# Reshaping a minibinder for 4a-hydroxytetrahydrobiopterin dehydratase

Our target was 4a-hydroxytetrahydrobiopterin dehydratase from Anaerolineaceae.

Here is its sequence, which may be just one domain: MSQWERVENVPFNDPKEGYLKTLTILPGLGMEIWKTREIANLILARKNMGDHSIQCNIMFNFNNTVSISMDSEVDDERTLDELASKILAAISG

And here is the starting minibinder: MSKEEREELIAIARQAKLRLRRGPDRNVYLLVKVFGKLFPKYEDELMEVLDKFLEDPEAKRRLARIIRRILRELKEEEEEEEEE

Here is the predicted structure of the unmutated complex.
């Protein structure tokens, strides 16, 4: 089991803007959005890896950053970092 | 509570914990407010602290202690379920 947490700068002055964009991005990365809390700009998603899933929690902050937290039962930290990097690249693009 | 409800509560508490050290406090406020409505066991305790959170450093420290306790309890329950 491993955990990954990262806070990164994003080009959104309004965190709701980043939240709304991320809702459109995650399905294209093979992720299921299973809960959203719009008032908190929070997205709960997961990616099915076949024999396990990765839980991914994304929240946009009022200081032009995003917080990404991931948990996996089986782990290669590299896999989590690669997924987070894909998410961040798509958000910024 | 369901597995998904526990996972959501853990996610919210982790996001709040992450920001208590670095900010921004507005995000912590929103997370705790959502958490209290989802987990009534802690709602009154959290709301009492939340009313003072932005003005009183002691309320912020108390909130940190509450969040750490909640996370410990939720993760212990998760571990017990995984062992079954």
């Amino acid at each position: 089991m491993s955990q990954w947490e990262r806070v990164e700068n994003v080009p959104f002055n309004d965190p709701k803007e980043g939240y709304l964009k991320t809702l459109t991005i995650l399905p294209g990365l093979g992720m299921e959005i299973w809960k959203t809390r719009e008032i908190a700009n929070l997205i709960l998603a997961r990616k099915n890896m076949g024999d396990h899933s990765i839980q991914c929690n994304i929240m946009f902050n009022f200081n032009n950053t995003v917080s990404i937290s991931m948990d996996s039962e089986v782990d290669d930290e590299r896999t989590l970092d690669e997924l987070a990097s894909k998410i961040l690249a798509a958000i910024s693009g | 509570m369901s597995k998904e409800e526990r996972e959501e509560l853990i996610a919210i508490a982790r996001q709040a914990k992450l920001r208590l050290r670095r900010g921004p406090d507005r995000n912590v406020y929103l997370l705790v407010k959502v958490f209290g409505k989802l987990f009534p066991k802690y709602e009154d305790e959290l709301m009492e602290v939340l009313d003072k959170f932005l003005e009183d450093p002691e309320a912020k420290r108390r909130l940190a202690r509450i969040i750490r306790r909640i996370l410990r309890e939720l993760k212990e329950e998760e571990e017990e379920e995984e062992e079954e």

Every structure and outcome I describe was a computer prediction, and none was measured in a lab.

## The loop and the first helix

We began with P24Q, in the binder's loop, where Pro24 rested against the target's Asn61, Phe62 and Asn63. Applied to this binder, P24Q was predicted to be beneficial for binding, so the variant became the parent, the design that further mutations built on. Gln24 only grazed the target's Asn61, Asn63, Thr65 and Ser67. Binder Arg19 gained a salt bridge to target Glu5, though hydrogen bonds to Asn61 and Phe62 were lost. Perhaps removing the rigid proline let the loop settle differently.

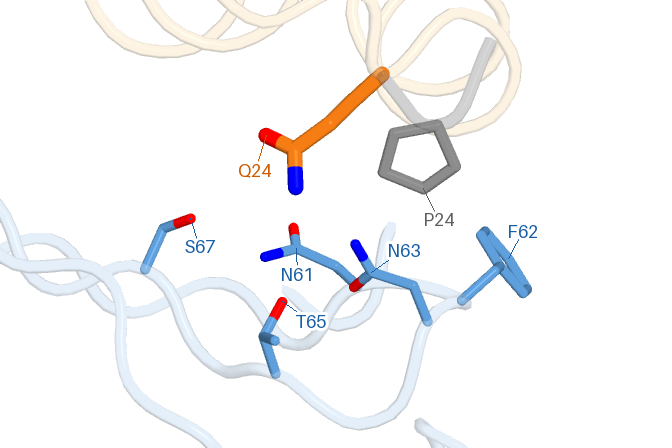
P24Q near target Asn61, Phe62 and Asn63, with the old side chain gray, the new one orange and target residues blue. These views use one predicted model apiece and draw its polar contacts as dashes; a bond that most other predictions lack is treated as absent in the text.

The next round paired E8L with R14A. Binder Glu8 lay against the target's Trp34, Lys35 and Leu44 and formed a salt bridge with Arg37, while binder Arg14 paired with target Asp71. In this variant, the predicted interaction was greatly weakened, and the parent stayed. No reliable pose emerged. Removing both salt bridges may have been costly, but we couldn't separate the mutations.

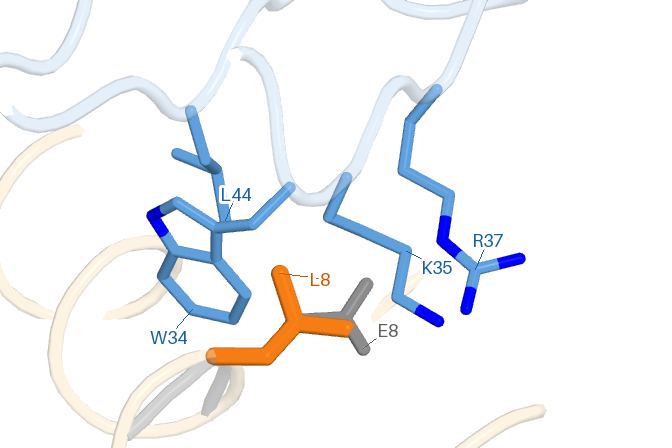
E8L laid onto the earlier design's pose, beside target Trp34, Lys35, Arg37 and Leu44.

Then came E8I with N27V, changing that same glutamate and the second helix's Asn27, which touched target Met59, Asn61 and Phe62 and hydrogen-bonded to Asn61 and the Phe60 backbone. What the pair did, basically, was sharply reduce predicted binding, so it was dropped. Again the binder couldn't be placed with confidence. Neither new side chain could hydrogen-bond, and both were beta-branched, which helices tend to dislike; either feature may have mattered.

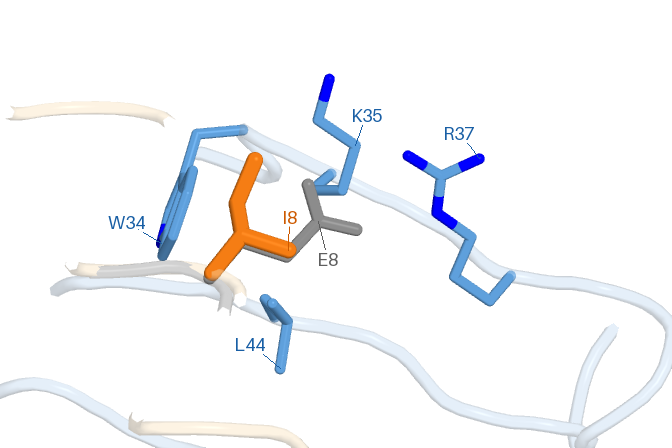
E8I overlaid on the earlier design's pose, with target Trp34, Lys35, Arg37 and Leu44.

Round four combined R14K and R19L. Binder Arg14 had its bridge to target Asp71, and binder Arg19 touched target Met59, paired with Glu5 and hydrogen-bonded to Ser67. Adding these mutations was expected to make binding tighter, and both were carried forward. Lys14 kept the bridge and nestled against Asp71, while Leu19 kept only Met59. Elsewhere, among other gains and losses, binder Ile12 reached target Leu42. Leucine plausibly suited the greasy methionine, though neither mutation was tested alone.

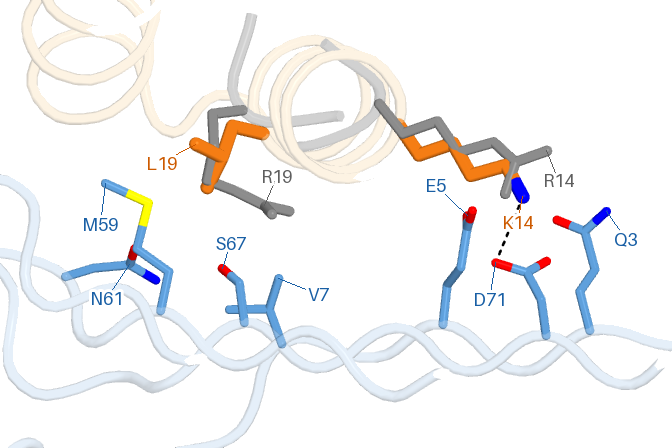
R19L and R14K among target Glu5, Met59, Ser67 and Asp71.

Next was Q15M. Binder Gln15 touched target Met59 and hydrogen-bonded to Ser69 and the Ser67 backbone. The Q15M variant was modelled as a stronger binder than the parent, and replaced it. Met15 spread across the target's Asn57, Ile58, Met59 and Ser67. My reading is that covering these strands with a flexible, nonpolar side chain was worth more than the hydrogen bonds given up.

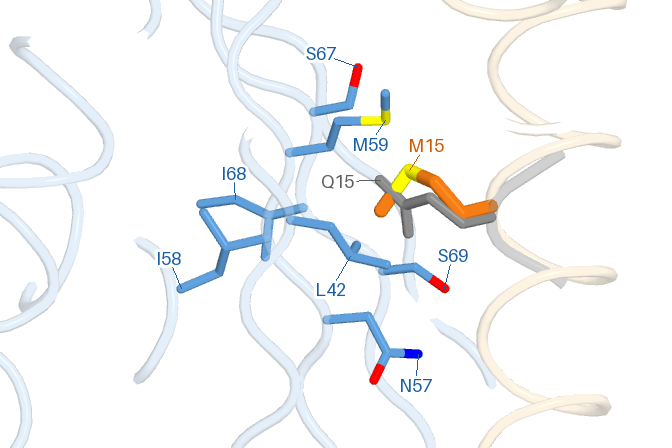
Q15M facing target Asn57, Ile58, Met59, Ser67 and Ser69.

## Around the target's Asp71, Leu44 and Phe62

Round six reversed two charges, with K14E and R26E. Binder Lys14 paired with target Asp71, and binder Arg26 leaned on target Phe62. In the prediction, the pair appeared to have essentially no effect on binding, and the parent stayed. Glu14 lost the bridge and only brushed target Gln3, while Glu26 still met Phe62. So the bridge was probably dispensable, unless the two changes offset each other.

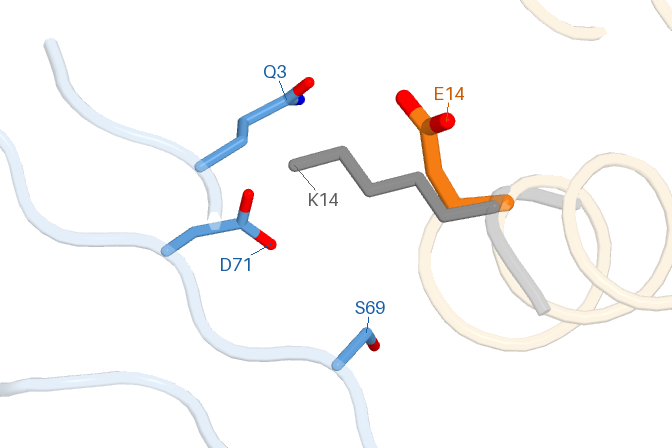
K14E near target Gln3, Ser69 and Asp71.

E8D then took one carbon out of binder Glu8, the residue touching target Trp34, Lys35, Leu44 and Arg37. Applied to this binder, it was predicted to be highly detrimental to binding, and was set aside. Now, Asp8 kept the salt bridge to Arg37 and still touched Trp34 and Lys35. But it no longer reached Leu44, and binder Ile12 came off target Leu42. Charge alone, it seemed, was not enough.

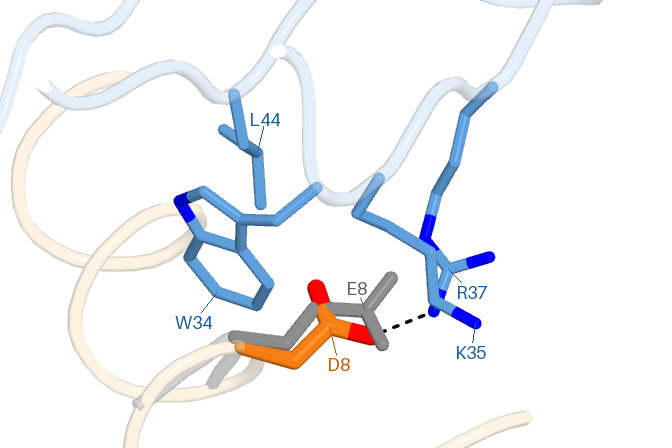
E8D with target Trp34, Lys35, Arg37 and Leu44.

A helical turn along, A11M replaced a small binder alanine that touched target Leu44. In the A11M variant, the computed interaction was weakened, so alanine stayed. Met11 kept Leu44 and added the target's Gln55 and Asn57, so more contact did not mean a better design. Possibly a long nonpolar chain was a poor partner for those amides.

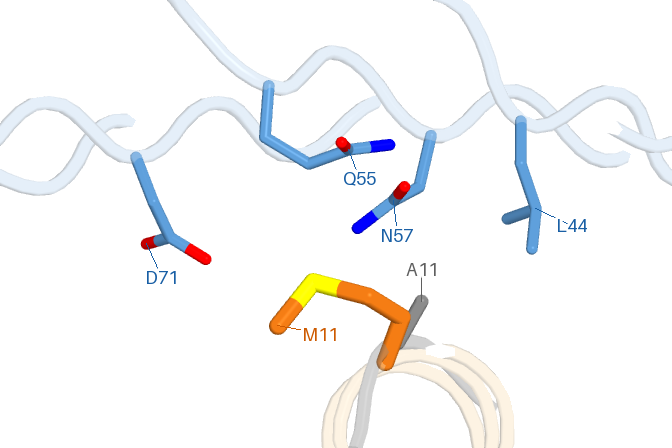
A11M beside target Leu44, Gln55 and Asn57.

Over on the binder's second helix, L31K changed a leucine that sat against target Met59. What L31K did, basically, was cut predicted binding severely, and it was discarded. Lys31 touched the target's Met59, Asn61 and Phe62 and hydrogen-bonded to the backbones of Ala40 and Phe60, but binder Met15, Gln24 and Arg26 lost some packing. Those new bonds probably couldn't repay the cost of putting a charge in a largely nonpolar patch.

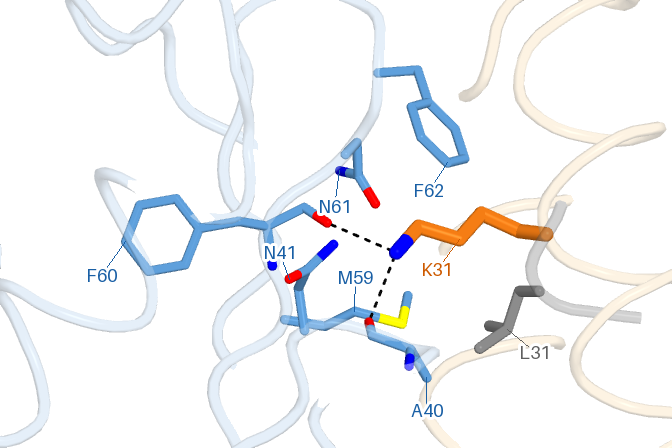
L31K, with the old binder laid onto the new pose, near target Ala40, Met59, Phe60, Asn61 and Phe62.

Round ten was E8A, trimming the binder glutamate that spanned target Trp34, Lys35, Leu44 and Arg37. Adding E8A was expected to make binding much weaker, and the parent stood. Ala8 still touched Trp34 and Lys35 but lost Leu44 and Arg37, and binder Glu7 lost its bridge to target Arg46. Taken with the other substitutions here, this suggested that the position needed glutamate's reach, and probably its charge too.

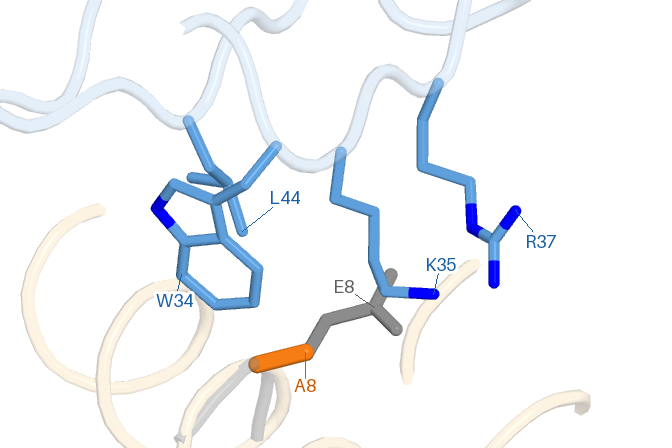
E8A against target Trp34, Lys35, Arg37 and Leu44.

A11T and I12Y arrived together, where binder Ala11 touched target Leu44 and binder Ile12 touched target Leu42. This variant was predicted to be a far weaker binder than the parent, and wasn't kept. Thr11 stayed on Leu44, while Tyr12 met both leucines and hydrogen-bonded to target Arg37. Meanwhile, binder Glu8 lost Leu44, and binder Met15 lost target Ile58 and Ser67. The bulky ring may have displaced its neighbors, though threonine could share the blame.

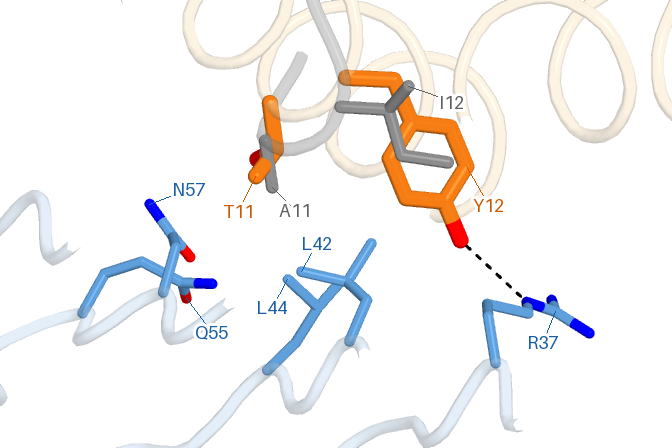
A11T and I12Y with target Arg37, Leu42 and Leu44.

Then R26Y put an aromatic ring where binder Arg26 lay on target Phe62. In the model, it appeared to impair binding, so arginine remained. Tyr26 still touched Phe62, but binder Asn27 no longer did. Since glutamate had seemed tolerable here, I suspect the ring's shape mattered more than the missing positive charge.

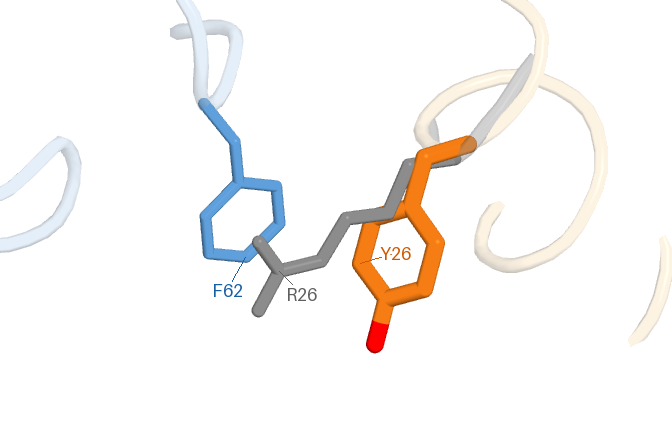
R26Y next to target Phe62.

With A11N, we returned to the binder alanine resting on target Leu44. Applied to this binder, A11N was predicted to benefit binding, and it joined the parent. Asn11 touched the target's Leu44, Gln55 and Asn57, just as methionine had, but also hydrogen-bonded to Asn57. That comparison suggested the site rewarded a compact side chain with a matching polar group.

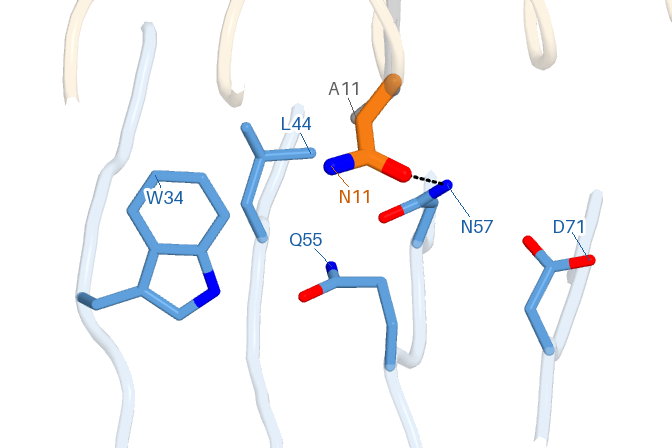
A11N among target Leu44, Gln55 and Asn57.

## The flanks, near the target's Glu5 and Trp34

R22E reversed the charge of binder Arg22, which touched target Val7. In the R22E variant, the predicted interaction was about preserved, and the parent was unchanged. Glu22 touched Val7 too, so this contact likely depended on the side chain's carbon stem more than its charged tip.

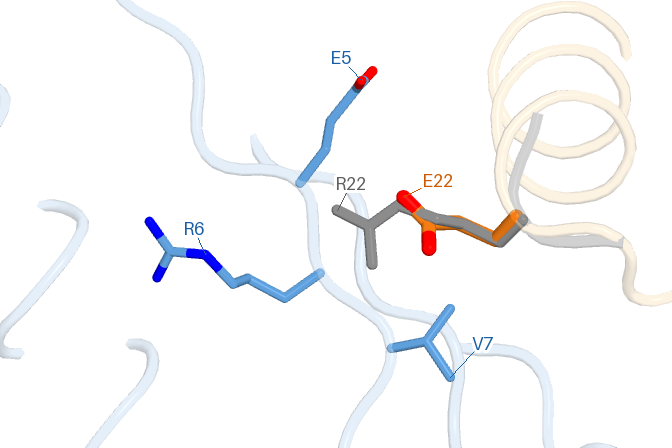
R22E near target Glu5, Arg6 and Val7.

L18S and R21Q changed two binder partners of target Glu5: Leu18 lay against it, and Arg21 formed a salt bridge with it. What these mutations did was reduce modelled binding, and neither was retained. Ser18 hydrogen-bonded to Glu5 and binder Arg22 took over the bridge, but Gln21 made no lasting contact, and binder Met15 slipped off target Ile58 and Ser67. Lost packing may have outweighed the new contacts, with either mutation potentially responsible.

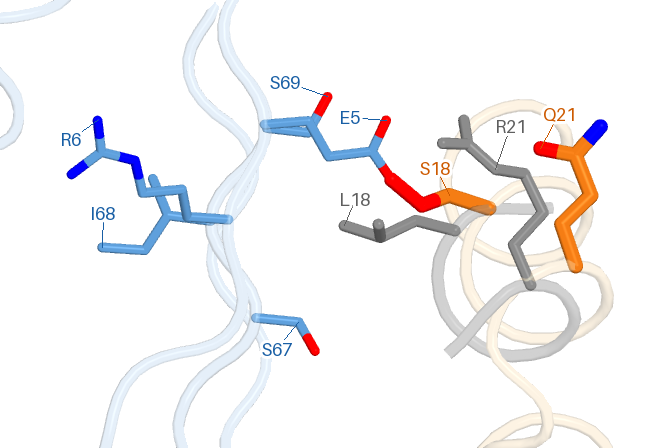
L18S and R21Q with target Glu5, Arg6, Ser67, Ile68 and Ser69.

Another round paired E7Y with V34I. Binder Glu7 touched target Trp34 and bridged to Arg46, while binder Val34 just skimmed target Ile39 and Ala40. Adding the pair was expected to make binding little different, so the parent stayed. Tyr7 lost the bridge but touched Trp34 and target Gln55, Ile34 settled on Ala40, and binder Leu30 reached Ile39. Extra packing may have balanced the lost charge pair.

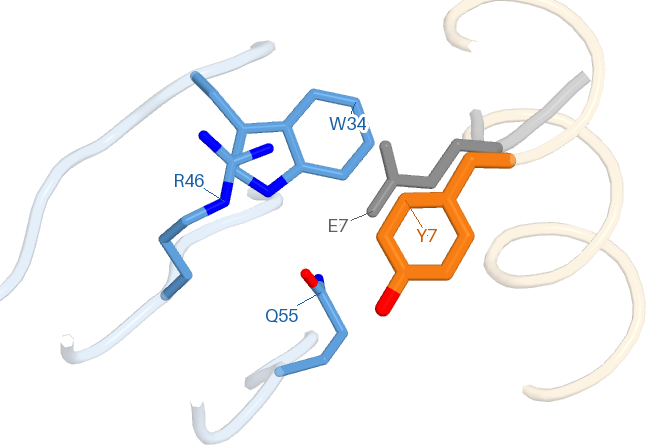
E7Y beside target Trp34, Arg46 and Gln55.

## The whole interface

So the best design carried P24Q, R14K, R19L, Q15M and A11N. It was predicted to bind far better than the start, with a confidently modelled interface.

Here is its sequence: MSKEEREELINIAKMAKLLLRRGQDRNVYLLVKVFGKLFPKYEDELMEVLDKFLEDPEAKRRLARIIRRILRELKEEEEEEEEE

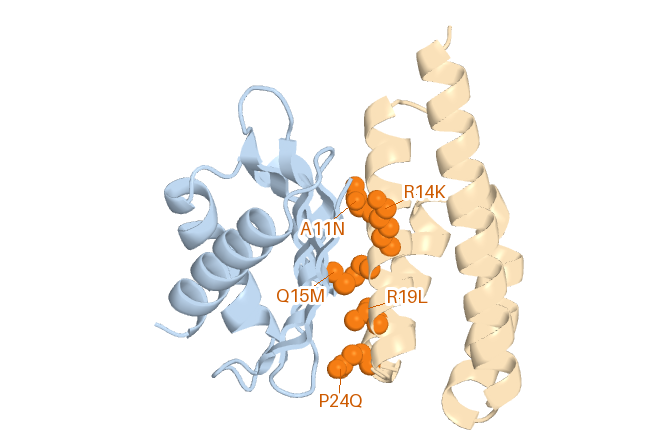
The final complex, with the target pale blue, the binder pale orange and side chains that differ from the start as orange spheres.

What did this target want? The predictions most clearly favored glutamate at binder position 8, reaching target Leu44 while pairing with Arg37. They favored asparagine at 11, hydrogen-bonded to target Asn57, and nonpolar side chains around target Met59, supplied by binder Met15, Leu19 and Leu31. In the loop, they preferred glutamine to proline at 24.

Binder Ile12 on target Leu42, binder Leu18 and Arg21 on target Glu5, and binder Asn27, bonded to the target's backbone, also looked worth keeping, though each was changed only alongside another residue. Charge seemed more negotiable at binder positions 7, 14, 22 and 26.

And the predictions argued against shortening binder Glu8, or placing lysine at 31, methionine at 11, or tyrosine at 26 and possibly 12. More than once, a variant gained a hydrogen bond, lost packing nearby and was predicted to bind less well, so judge a new contact together with what happens to its neighbors.